User: The target is a GNAT family N-acetyltransferase from Clostridia: MNIRFAEIKDRELLISYDKHISKEEMRNIIQQSRIILVEDHNQFVGWLRYNLFWDHTPFINMLYILEEYRGKGFGRQVVEFWENEMRPQEASV

The starting binder is a nanobody, numbered sequentially along its chain: QVQLVESGGGLVQAGGSLRLSCAASGFTDFIPLMAWYRQAPGKEREWVAAIITVSGRTKYADSVKGRFTISRDNAKNTVYLQMNSLKPEDTAVYYCYVLQYEPYWGQGTQVTVSA

Predicted complex (target, then binder):
Amino acid sequence: MNIRFAEIKDRELLISYDKHISKEEMRNIIQQSRIILVEDHNQFVGWLRYNLFWDHTPFINMLYILEEYRGKGFGRQVVEFWENEMRPQEASV
Amino acid sequence: QVQLVESGGGLVQAGGSLRLSCAASGFTDFIPLMAWYRQAPGKEREWVAAIITVSGRTKYADSVKGRFTISRDNAKNTVYLQMNSLKPEDTAVYYCYVLQYEPYWGQGTQVTVSA
């Protein structure tokens, strides 16, 4: 299992699941490190997208796990990864 | 069948307390986040508080920090909002929110705080 921030190379894959987001908007979201990918044995499993309320408070906007990978703990693990990444940012001093 | 049922709203005098509950049923997989939003008359719906289910970590809007506490009963899949030191500006319909692959909203419960 591999959990990582999305990179520009992942843009076409992500757009294939959300056909309402332009390539430019997806590029911006990826460049802002707002998407975390989950992969297992080199297979795409799902993603998490978040934003910042009031520029401070990380908030999960989407957690999507492909149906065949649900109920296997992937959702929990990507949220744990996200929380660990957000803790340094929340300690702003 | 997914269902969110809020309760605990009502009329209370300023300085008083209320405890809201939201019973979540019909969810068959991991729930990463539960939250409360509110909508005052003539205003847009605004976020109030959230709890991350993995860690139990809580987050609050600045307007309610120190007065409101969100909590969760894992055994009952129920989220609570303890509201203390209530002010007239807290008057709103309060909505339960659950994110599981897509957002789910409750029907809302009215909270009215009189001066």
């Amino acid at each position: 299992m591999n959990i990582r921030f999305a990179e520009i190379k992942d843009r076409e894959l992500l757009i294939s699941y959300d056909k309402h987001i332009s390539k430019e908007e997806m590029r911006n979201i990826i460049q802002q490190s707002r998407i975390i990918l989950v992969e297992d044995h080199n297979q795409f499993v799902g993603w998490l997208r978040y934003n910042l309320f009031w520029d401070h408070t990380p908030f999960i906007n989407m957690l999507y796990i492909l149906e065949e990978y649900r109920g296997k703990g992937f959702g929990r693990q990507v949220v744990e990864f996200w929380e660990n990444e957000m803790r340094p940012q929340e300690a702003s001093v | 069948q997914v269902q969110l049922v809020e309760s605990g709203g009502g009329l209370v005098q300023a300085g008083g307390s209320l405890r809201l509950s939201c019973a979540a049923s019909g969810f068959t997989d991991f729930i990463p986040l539960m939250a409360w939003y509110r909508q005052a008359p003539g205003k847009e719906r605004e976020w109030v508080a959230a709890i991350i289910t993995v860690s139990g970590r809580t987050k609050y809007a600045d307007s309610v920090k120190g007065r409101f506490t969100i909590s969760r009963d894992n055994a009952k899949n129920t989220v609570y909002l303890q509201m203390n030191s209530l002010k007239p500006e807290d008057t709103a319909v309060y909505y339960c929110y659950v994110l599981q692959y897509e957002p789910y909203w409750g029907q809302g419960t009215q909270v009215t705080v009189s001066a």

All structures and effects discussed here are computed, and none has experimental confirmation.

Sort the binder substitution V54->P into one of three bins: stronger binder, weaker binder, or no change.

Advisor: Predicted weaker binder, so the starting design remains the running best. The binder's V54, in CDR2, rests against V79 and E80 on a target helix. With proline there is no reliable pose, perhaps because its ring restricts the loop's backbone and removes an amide hydrogen.

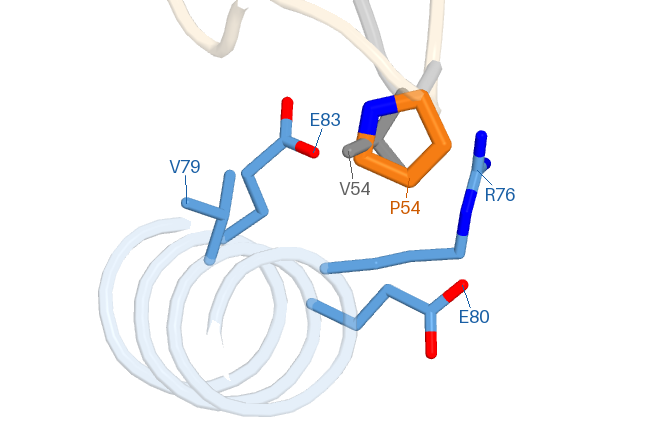
V54->P near target R76, V79, E80 and E83, with the old side chain gray, the new one orange and target residues blue. Each close-up shows one of several predicted models, with close polar atoms joined by dashes; only those that persist from model to model count as bonds in the text.

User: Will D29->S, L99->F and Y101->F let the binder engage the target more strongly?

Advisor: No, the prediction is far less strongly, and they are dropped. The binder's D29, in CDR1, hydrogen-bonds to the backbone of target G71, while in CDR3, L99 touches target I60 and Y101 lies against target I65 and R70. The variant cannot be placed with confidence, and no single substitution can be blamed.

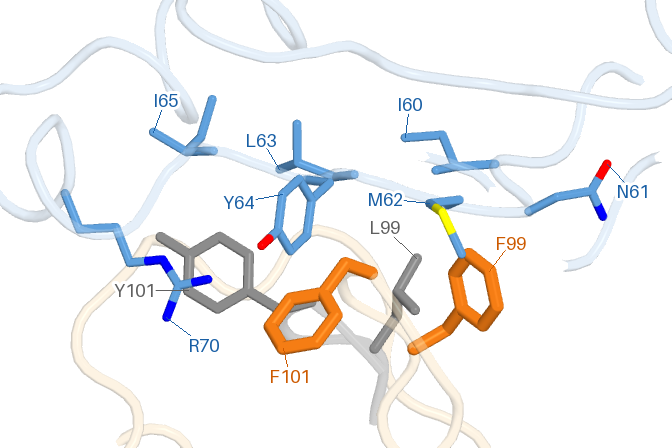
Y101->F and L99->F beside the target's I60 to I65 stretch and R70.

User: What consequence do F30->S, P32->W and Y97->F have for binding?

Advisor: Predicted binding becomes weaker, with an uncertain pose, so the running best stands. In CDR1, the binder's F30 covers target G75, R76 and V79, and P32 meets target L63; Y97 in CDR3 only grazes target F59. Serine may leave the helix surface uncovered, or tryptophan may crowd a space suited to proline.

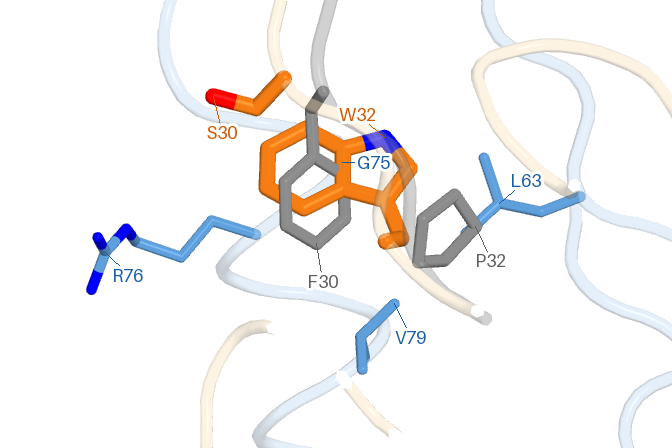
P32->W and F30->S near target L63, G75, R76 and V79.

User: Which bin do V54->K, K59->T and Y97->S fall into: stronger, weaker or no change?

Advisor: Weaker, as modelled, and they are set aside. The binder's K59, in CDR2, leans on target T57 and forms a salt bridge with target E90, which threonine cannot do. Lysine at binder position 54 also puts a charge by the target's nonpolar V79. Either could matter, but no dependable pose shows which.

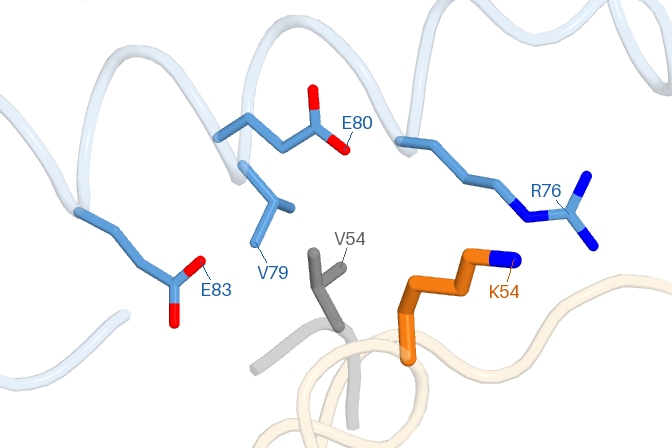
V54->K beside target R76, V79, E80 and E83.

User: Will I52->V alone give a stronger grip on the target?

Advisor: No, it is expected to bind about as strongly, and I52 stays. This CDR2 residue sits against target W82 and E83. Valine, one carbon shorter, keeps E83 but no longer reaches W82, which suggests that the tryptophan contact contributes little here.

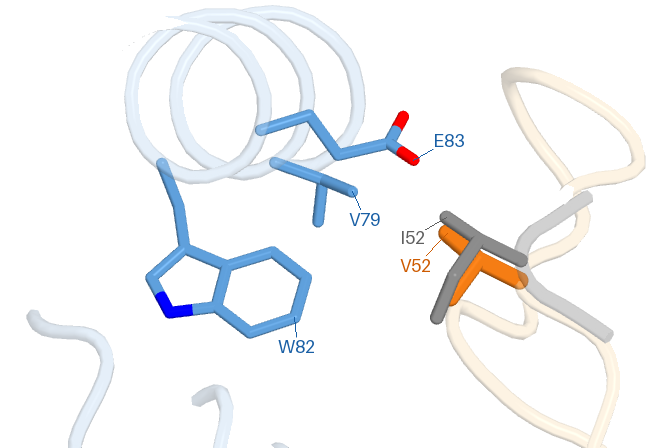
I52->V with target V79, W82 and E83.

User: What do L33->I, T53->S and Q100->S do to binding?

Advisor: Binding is predicted to weaken, so none is kept. The binder's L33, in CDR1, contacts target F59, whereas T53 in CDR2 and Q100 in CDR3 have no lasting target contact. Isoleucine branches closer to the backbone and might fit less well, but the pose is unresolved and the contacts offer no firm explanation.

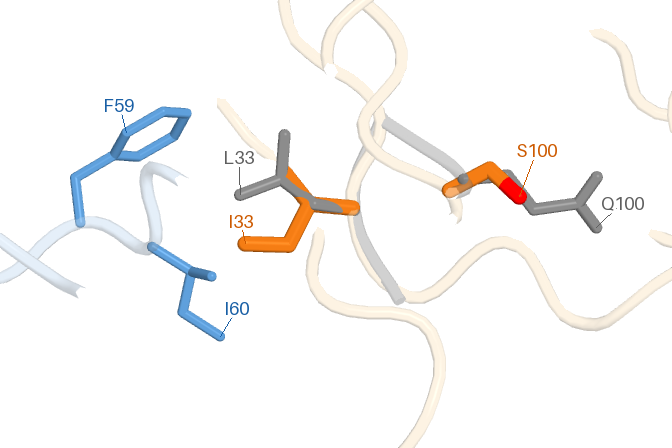
L33->I and Q100->S with target F59 and I60.

User: Sort F30->Y, I52->H and K59->N: stronger, weaker or no change?

Advisor: Predicted weaker binder, and the starting design remains the running best. The binder adds a hydroxyl to the ring facing target V79, brings a polar ring toward target W82, and gives up the charge that pairs with target E90. With no trustworthy pose, these possible costs cannot be separated.

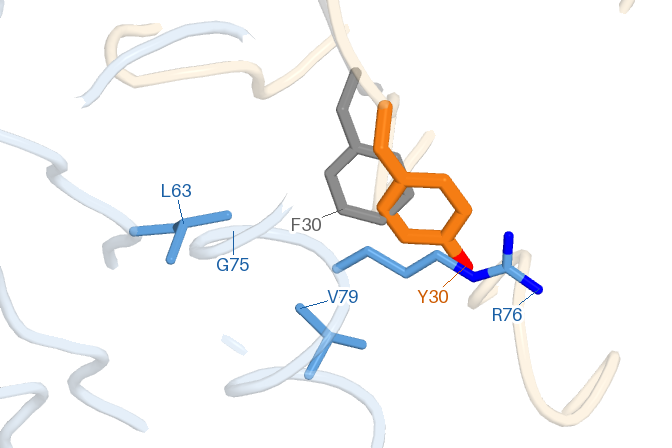
F30->Y near target L63, G75, R76 and V79.

User: Will K59->R let the binder engage the target more strongly?

Advisor: Yes, more strongly in the prediction, and this becomes the running best. The binder's arginine keeps lysine's contacts with target T57 and E90, and adds packing against target P58 and a salt bridge with target E83. Its broad, charged tip appears able to serve both glutamates. Elsewhere, binder W47 and A50 now meet target F59, and binder L99 reaches target M62.

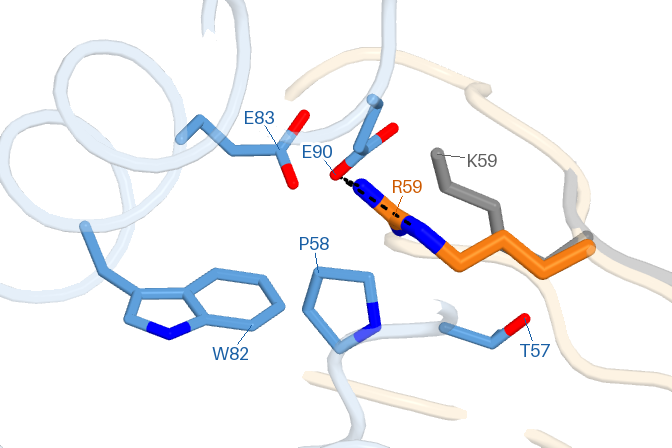
K59->R among target T57, P58, W82, E83 and E90.

User: What consequence do P32->A, R59->K and E102->G have?

Advisor: Essentially none; predicted binding is unchanged, and the running best keeps R59. The binder's lysine holds only target T57, without either salt bridge, and A32 just brushes target L63 and V79. Binder W47 and A61 lose target W54, and A50 loses target F59. In CDR3, however, G102 makes a backbone hydrogen bond with target L63 where E102 had no steady contact, and Y101 also touches L63. These gains may offset the losses.

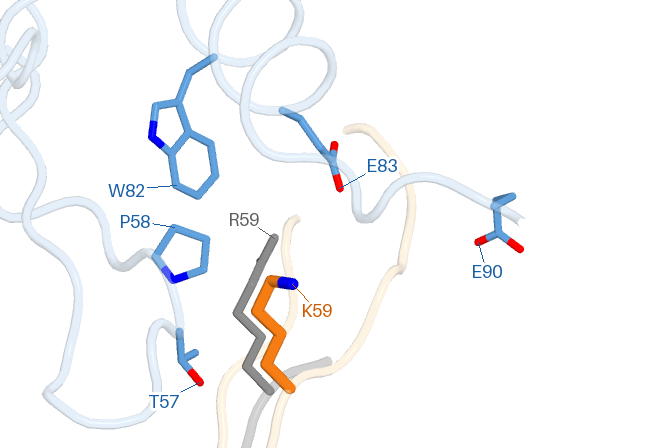
R59->K with target T57, P58, W82, E83 and E90.

User: Where do F30->L, I52->V and R57->Y land among the three bins?

Advisor: Far weaker by prediction, with no credible pose, and they are discarded. The binder's R57, in CDR2, forms a salt bridge with target E90, despite lying near the like charge of target R87. Tyrosine removes that pairing, and leucine offers the target helix less surface than F30. Since I52->V alone changes little, the other two are likelier causes.

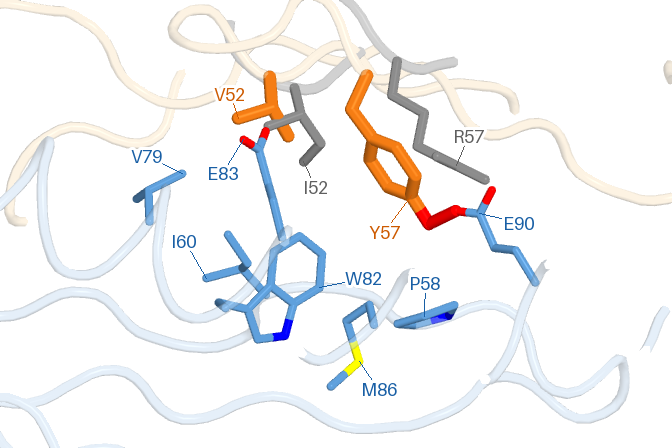
R57->Y and I52->V near target P58, W82, E83 and E90.

User: Will L33->S, I52->N and R59->I strengthen engagement?

Advisor: No, modelled binding is far weaker, and the running best is unchanged. The binder trades nonpolar side chains at target F59 and W82 for small polar ones, and isoleucine cannot replace R59's salt bridges with target E83 and E90. Those losses may add up, though the pose is too uncertain to tell.

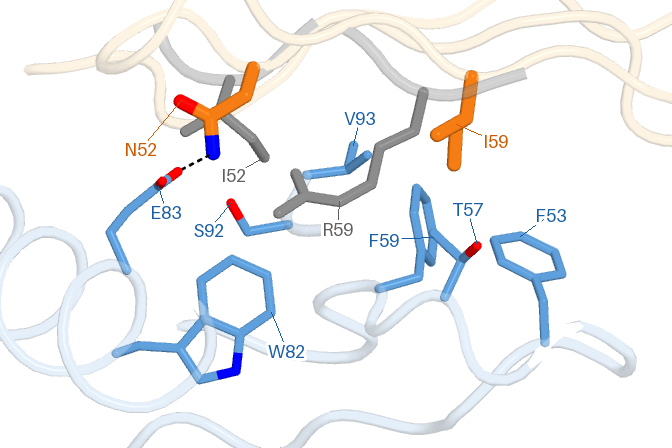
R59->I and I52->N with target T57, F59, W82 and E83.

User: How do L33->Q, Y97->V and Q100->N affect binding?

Advisor: Predicted binding becomes much stronger, and all three join R59 in the running best. The binder's Q33 keeps leucine's contact with target F59, adds target I60, and hydrogen-bonds to the I60 backbone. Glutamine seems to suit this strand by combining a stem that packs with an amide that bonds. Neither V97 nor N100 contacts the target steadily, but they could shape CDR3, so the credit belongs to the set. The gain comes even though binder D29 loses its bond to target G71 and binder V54 leaves target E80.

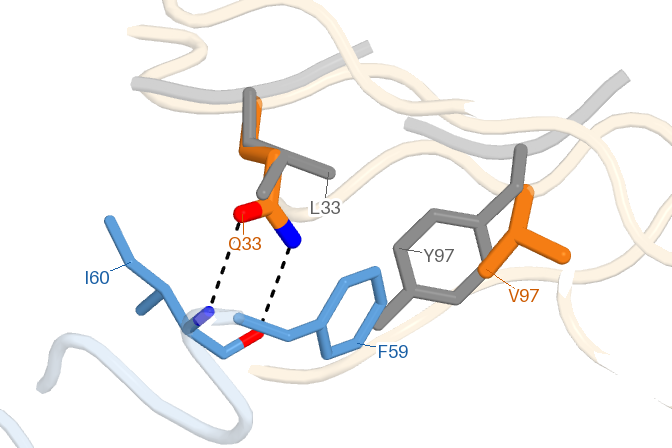
L33->Q and Y97->V beside target F59 and I60.

User: Sort F30->Q, I52->R and Y101->F: stronger, weaker or no change?

Advisor: Predicted to be a far weaker binder, so they are not carried forward. In the running best, F30 spans target L63, G75, R76 and V79, I52 meets target W82 and E83, and Y101 lies along target Y64, I65 and R70. The variant has no convincing placement. Exchanging two hydrophobic side chains for polar ones is a plausible cause, though the lost tyrosine hydroxyl may count too.

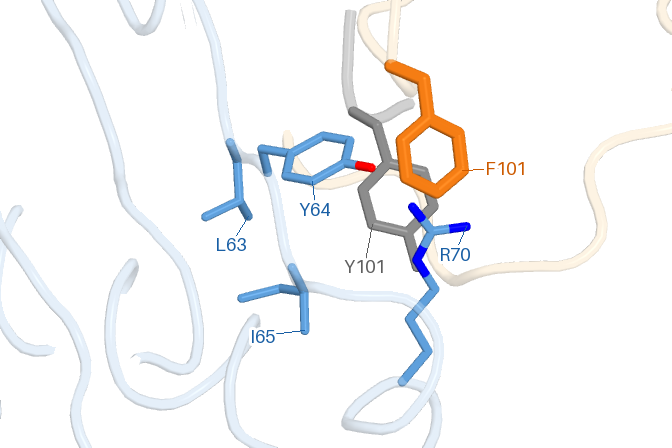
Y101->F, with the variant laid onto the earlier design's pose, near target L63, Y64, I65 and R70.

User: Will D29->E, V54->L and Y101->D let the binder engage more strongly?

Advisor: Yes, the prediction is more strongly, and this is the new running best. The binder's D29 hardly reaches target R70, but the longer E29 rests against it and forms a salt bridge. L54 retains valine's contacts with target R76 and V79. D101 gives up target I65 and R70 and keeps Y64, while both it and binder N100 form backbone hydrogen bonds with target L63, as if CDR3 were pairing with the strand. Binder L99 shifts from target I60 to F59 and N61, and binder R59 loses its bridge to target E83.

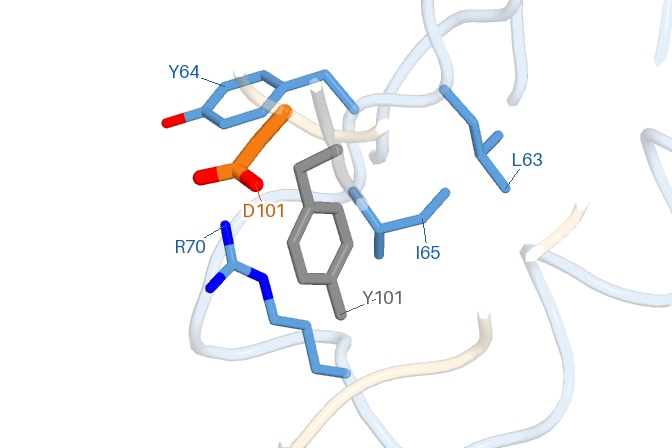
Y101->D beside target L63, Y64, I65 and R70.

User: What consequence do A50->L, L54->D and R57->D have?

Advisor: Binding is expected to become far weaker, and they are dropped. No clear pose emerges, but each suggests a problem. Leucine may crowd target F59 where the binder's small A50 fits in CDR2, D54 puts a charge by target V79, and D57 turns attraction to target E90 into likely repulsion.

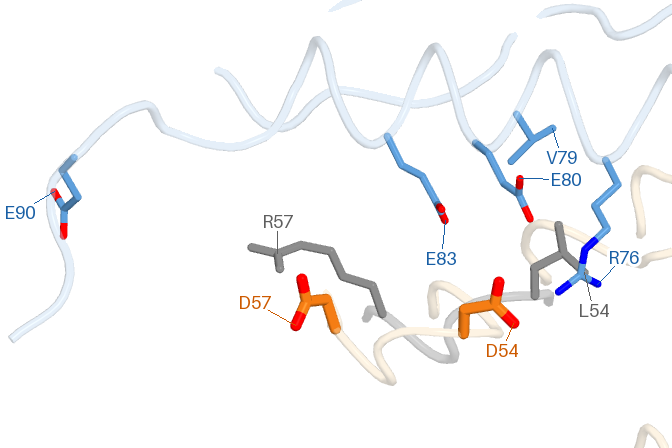
L54->D and R57->D near target R76, V79, E80, E83 and E90.

User: Which bin does the reversal D101->Y belong in?

Advisor: Predicted weaker binder, so D101 stays. The binder's tyrosine regains target I65 and R70, and binder L99 regains target I60, but position 101 loses its backbone bond with target L63. Binder E29 also loses its salt bridge with R70, and binder F30 its contact with L63. This single substitution shows that aspartate is favored in this setting, probably because the bulky ring hinders both strand pairing and E29's access to R70.

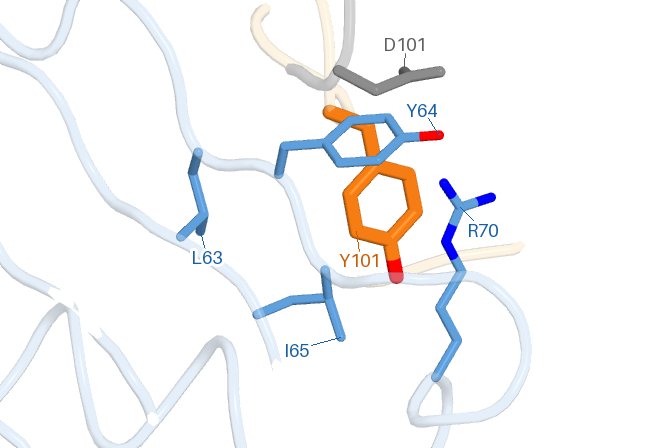
D101->Y with target L63, Y64, I65 and R70.

User: Will E29->D, L54->K and S55->N tighten the binder's hold?

Advisor: No, it is predicted to be much weaker, and the running best stands. Aspartate shortens the binder's reach to target R70, lysine brings a positive charge near target R76, and asparagine may disturb the hydrogen bond that S55 in CDR2 makes with target E83. These are inferences, as the variant settles into no reliable pose.

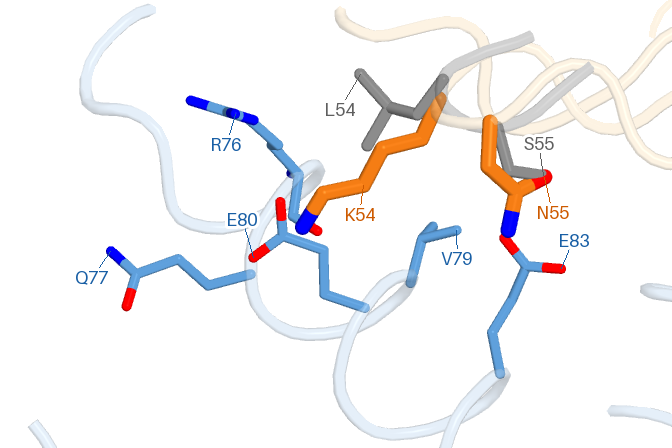
L54->K and S55->N, with the variant laid onto the earlier design's pose, near target R76, V79, E80 and E83.

User: What happens to binding with R57->G, R59->Y and D101->E?

Advisor: It becomes weaker in the prediction, so they are set aside. The binder's G57 has no stable target contact, and Y59 still covers target T57 and P58 but carries no charge. E101 preserves aspartate's contacts with target L63 and Y64. Losing both salt bridges to target E90 is therefore the likeliest explanation.

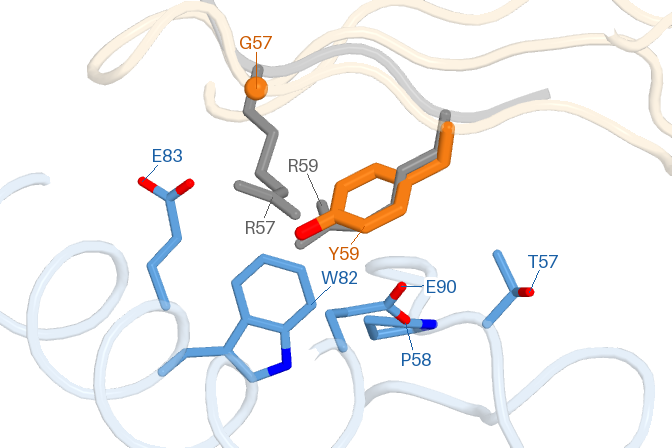
R59->Y and R57->G with target T57, P58, W82, E83 and E90.

User: Sort E29->D, I52->N and N100->Y: stronger, weaker or no change?

Advisor: Predicted weaker binder, and they are not kept. The binder's D29 touches target R70 without a salt bridge. N52 leaves target W82 and hydrogen-bonds to target E83, while binder S55 loses its own bond to that glutamate. Y100 keeps the backbone bond with target L63 and adds packing there. New salt bridges, from binder R59 to target E83 and binder D101 to target R70, apparently do not compensate, and the contacts single out no cause.

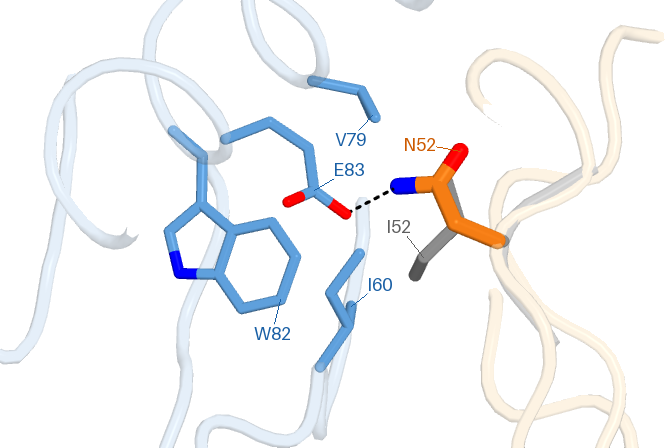
I52->N near target I60, V79, W82 and E83.

User: Which design is best overall, and what does this target want from a binder?

Advisor: The best comes from the round with D29->E, V54->L and Y101->D, and also carries K59->R, L33->Q, Y97->V and Q100->N. It has a confidently modelled interface and is predicted to bind far more strongly than the starting design.

Its sequence is: QVQLVESGGGLVQAGGSLRLSCAASGFTEFIPQMAWYRQAPGKEREWVAAIITLSGRTRYADSVKGRFTISRDNAKNTVYLQMNSLKPEDTAVYYCVVLNDEPYWGQGTQVTVSA

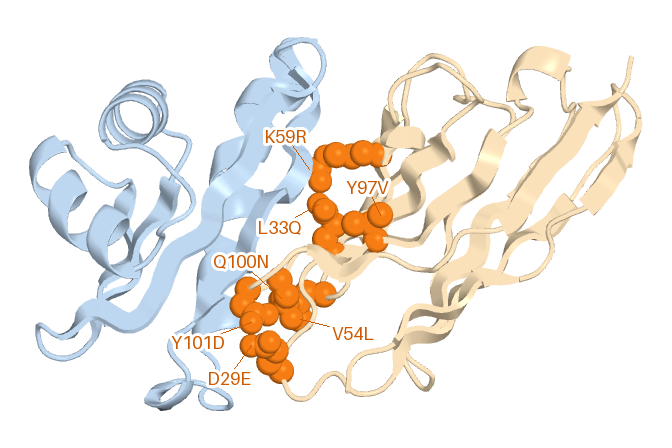
The whole final complex, with the target pale blue, the binder pale orange and side chains that differ from the start as orange spheres.

The predictions favor a binder that both covers the target's strands and bonds to their backbone. Target F59 is surrounded by binder Q33, A35, Y37, W47, A50 and L99, with the framework's W47 and A61 also meeting target W54. A long, neutral polar side chain at binder position 33 reaches the I60 backbone, while positions 100 and 101 pair with the L63 backbone, aided by aspartate rather than tyrosine at 101.

Along the target's helical surface, the favored design has aromatic F30, hydrophobic residues at 52 and 54, and the small hydrogen-bonding S55. Its charges complement the target's: arginines at 57 and 59 face E90, and glutamate at 29 reaches R70.

The predictions disfavor proline at binder position 54 and tyrosine at 101 alongside E29. Designs also fare worse when they replace F30, put a charge at 54, make 52 polar or remove both arginines facing target E90, although those substitutions come only in combinations and their individual costs remain uncertain.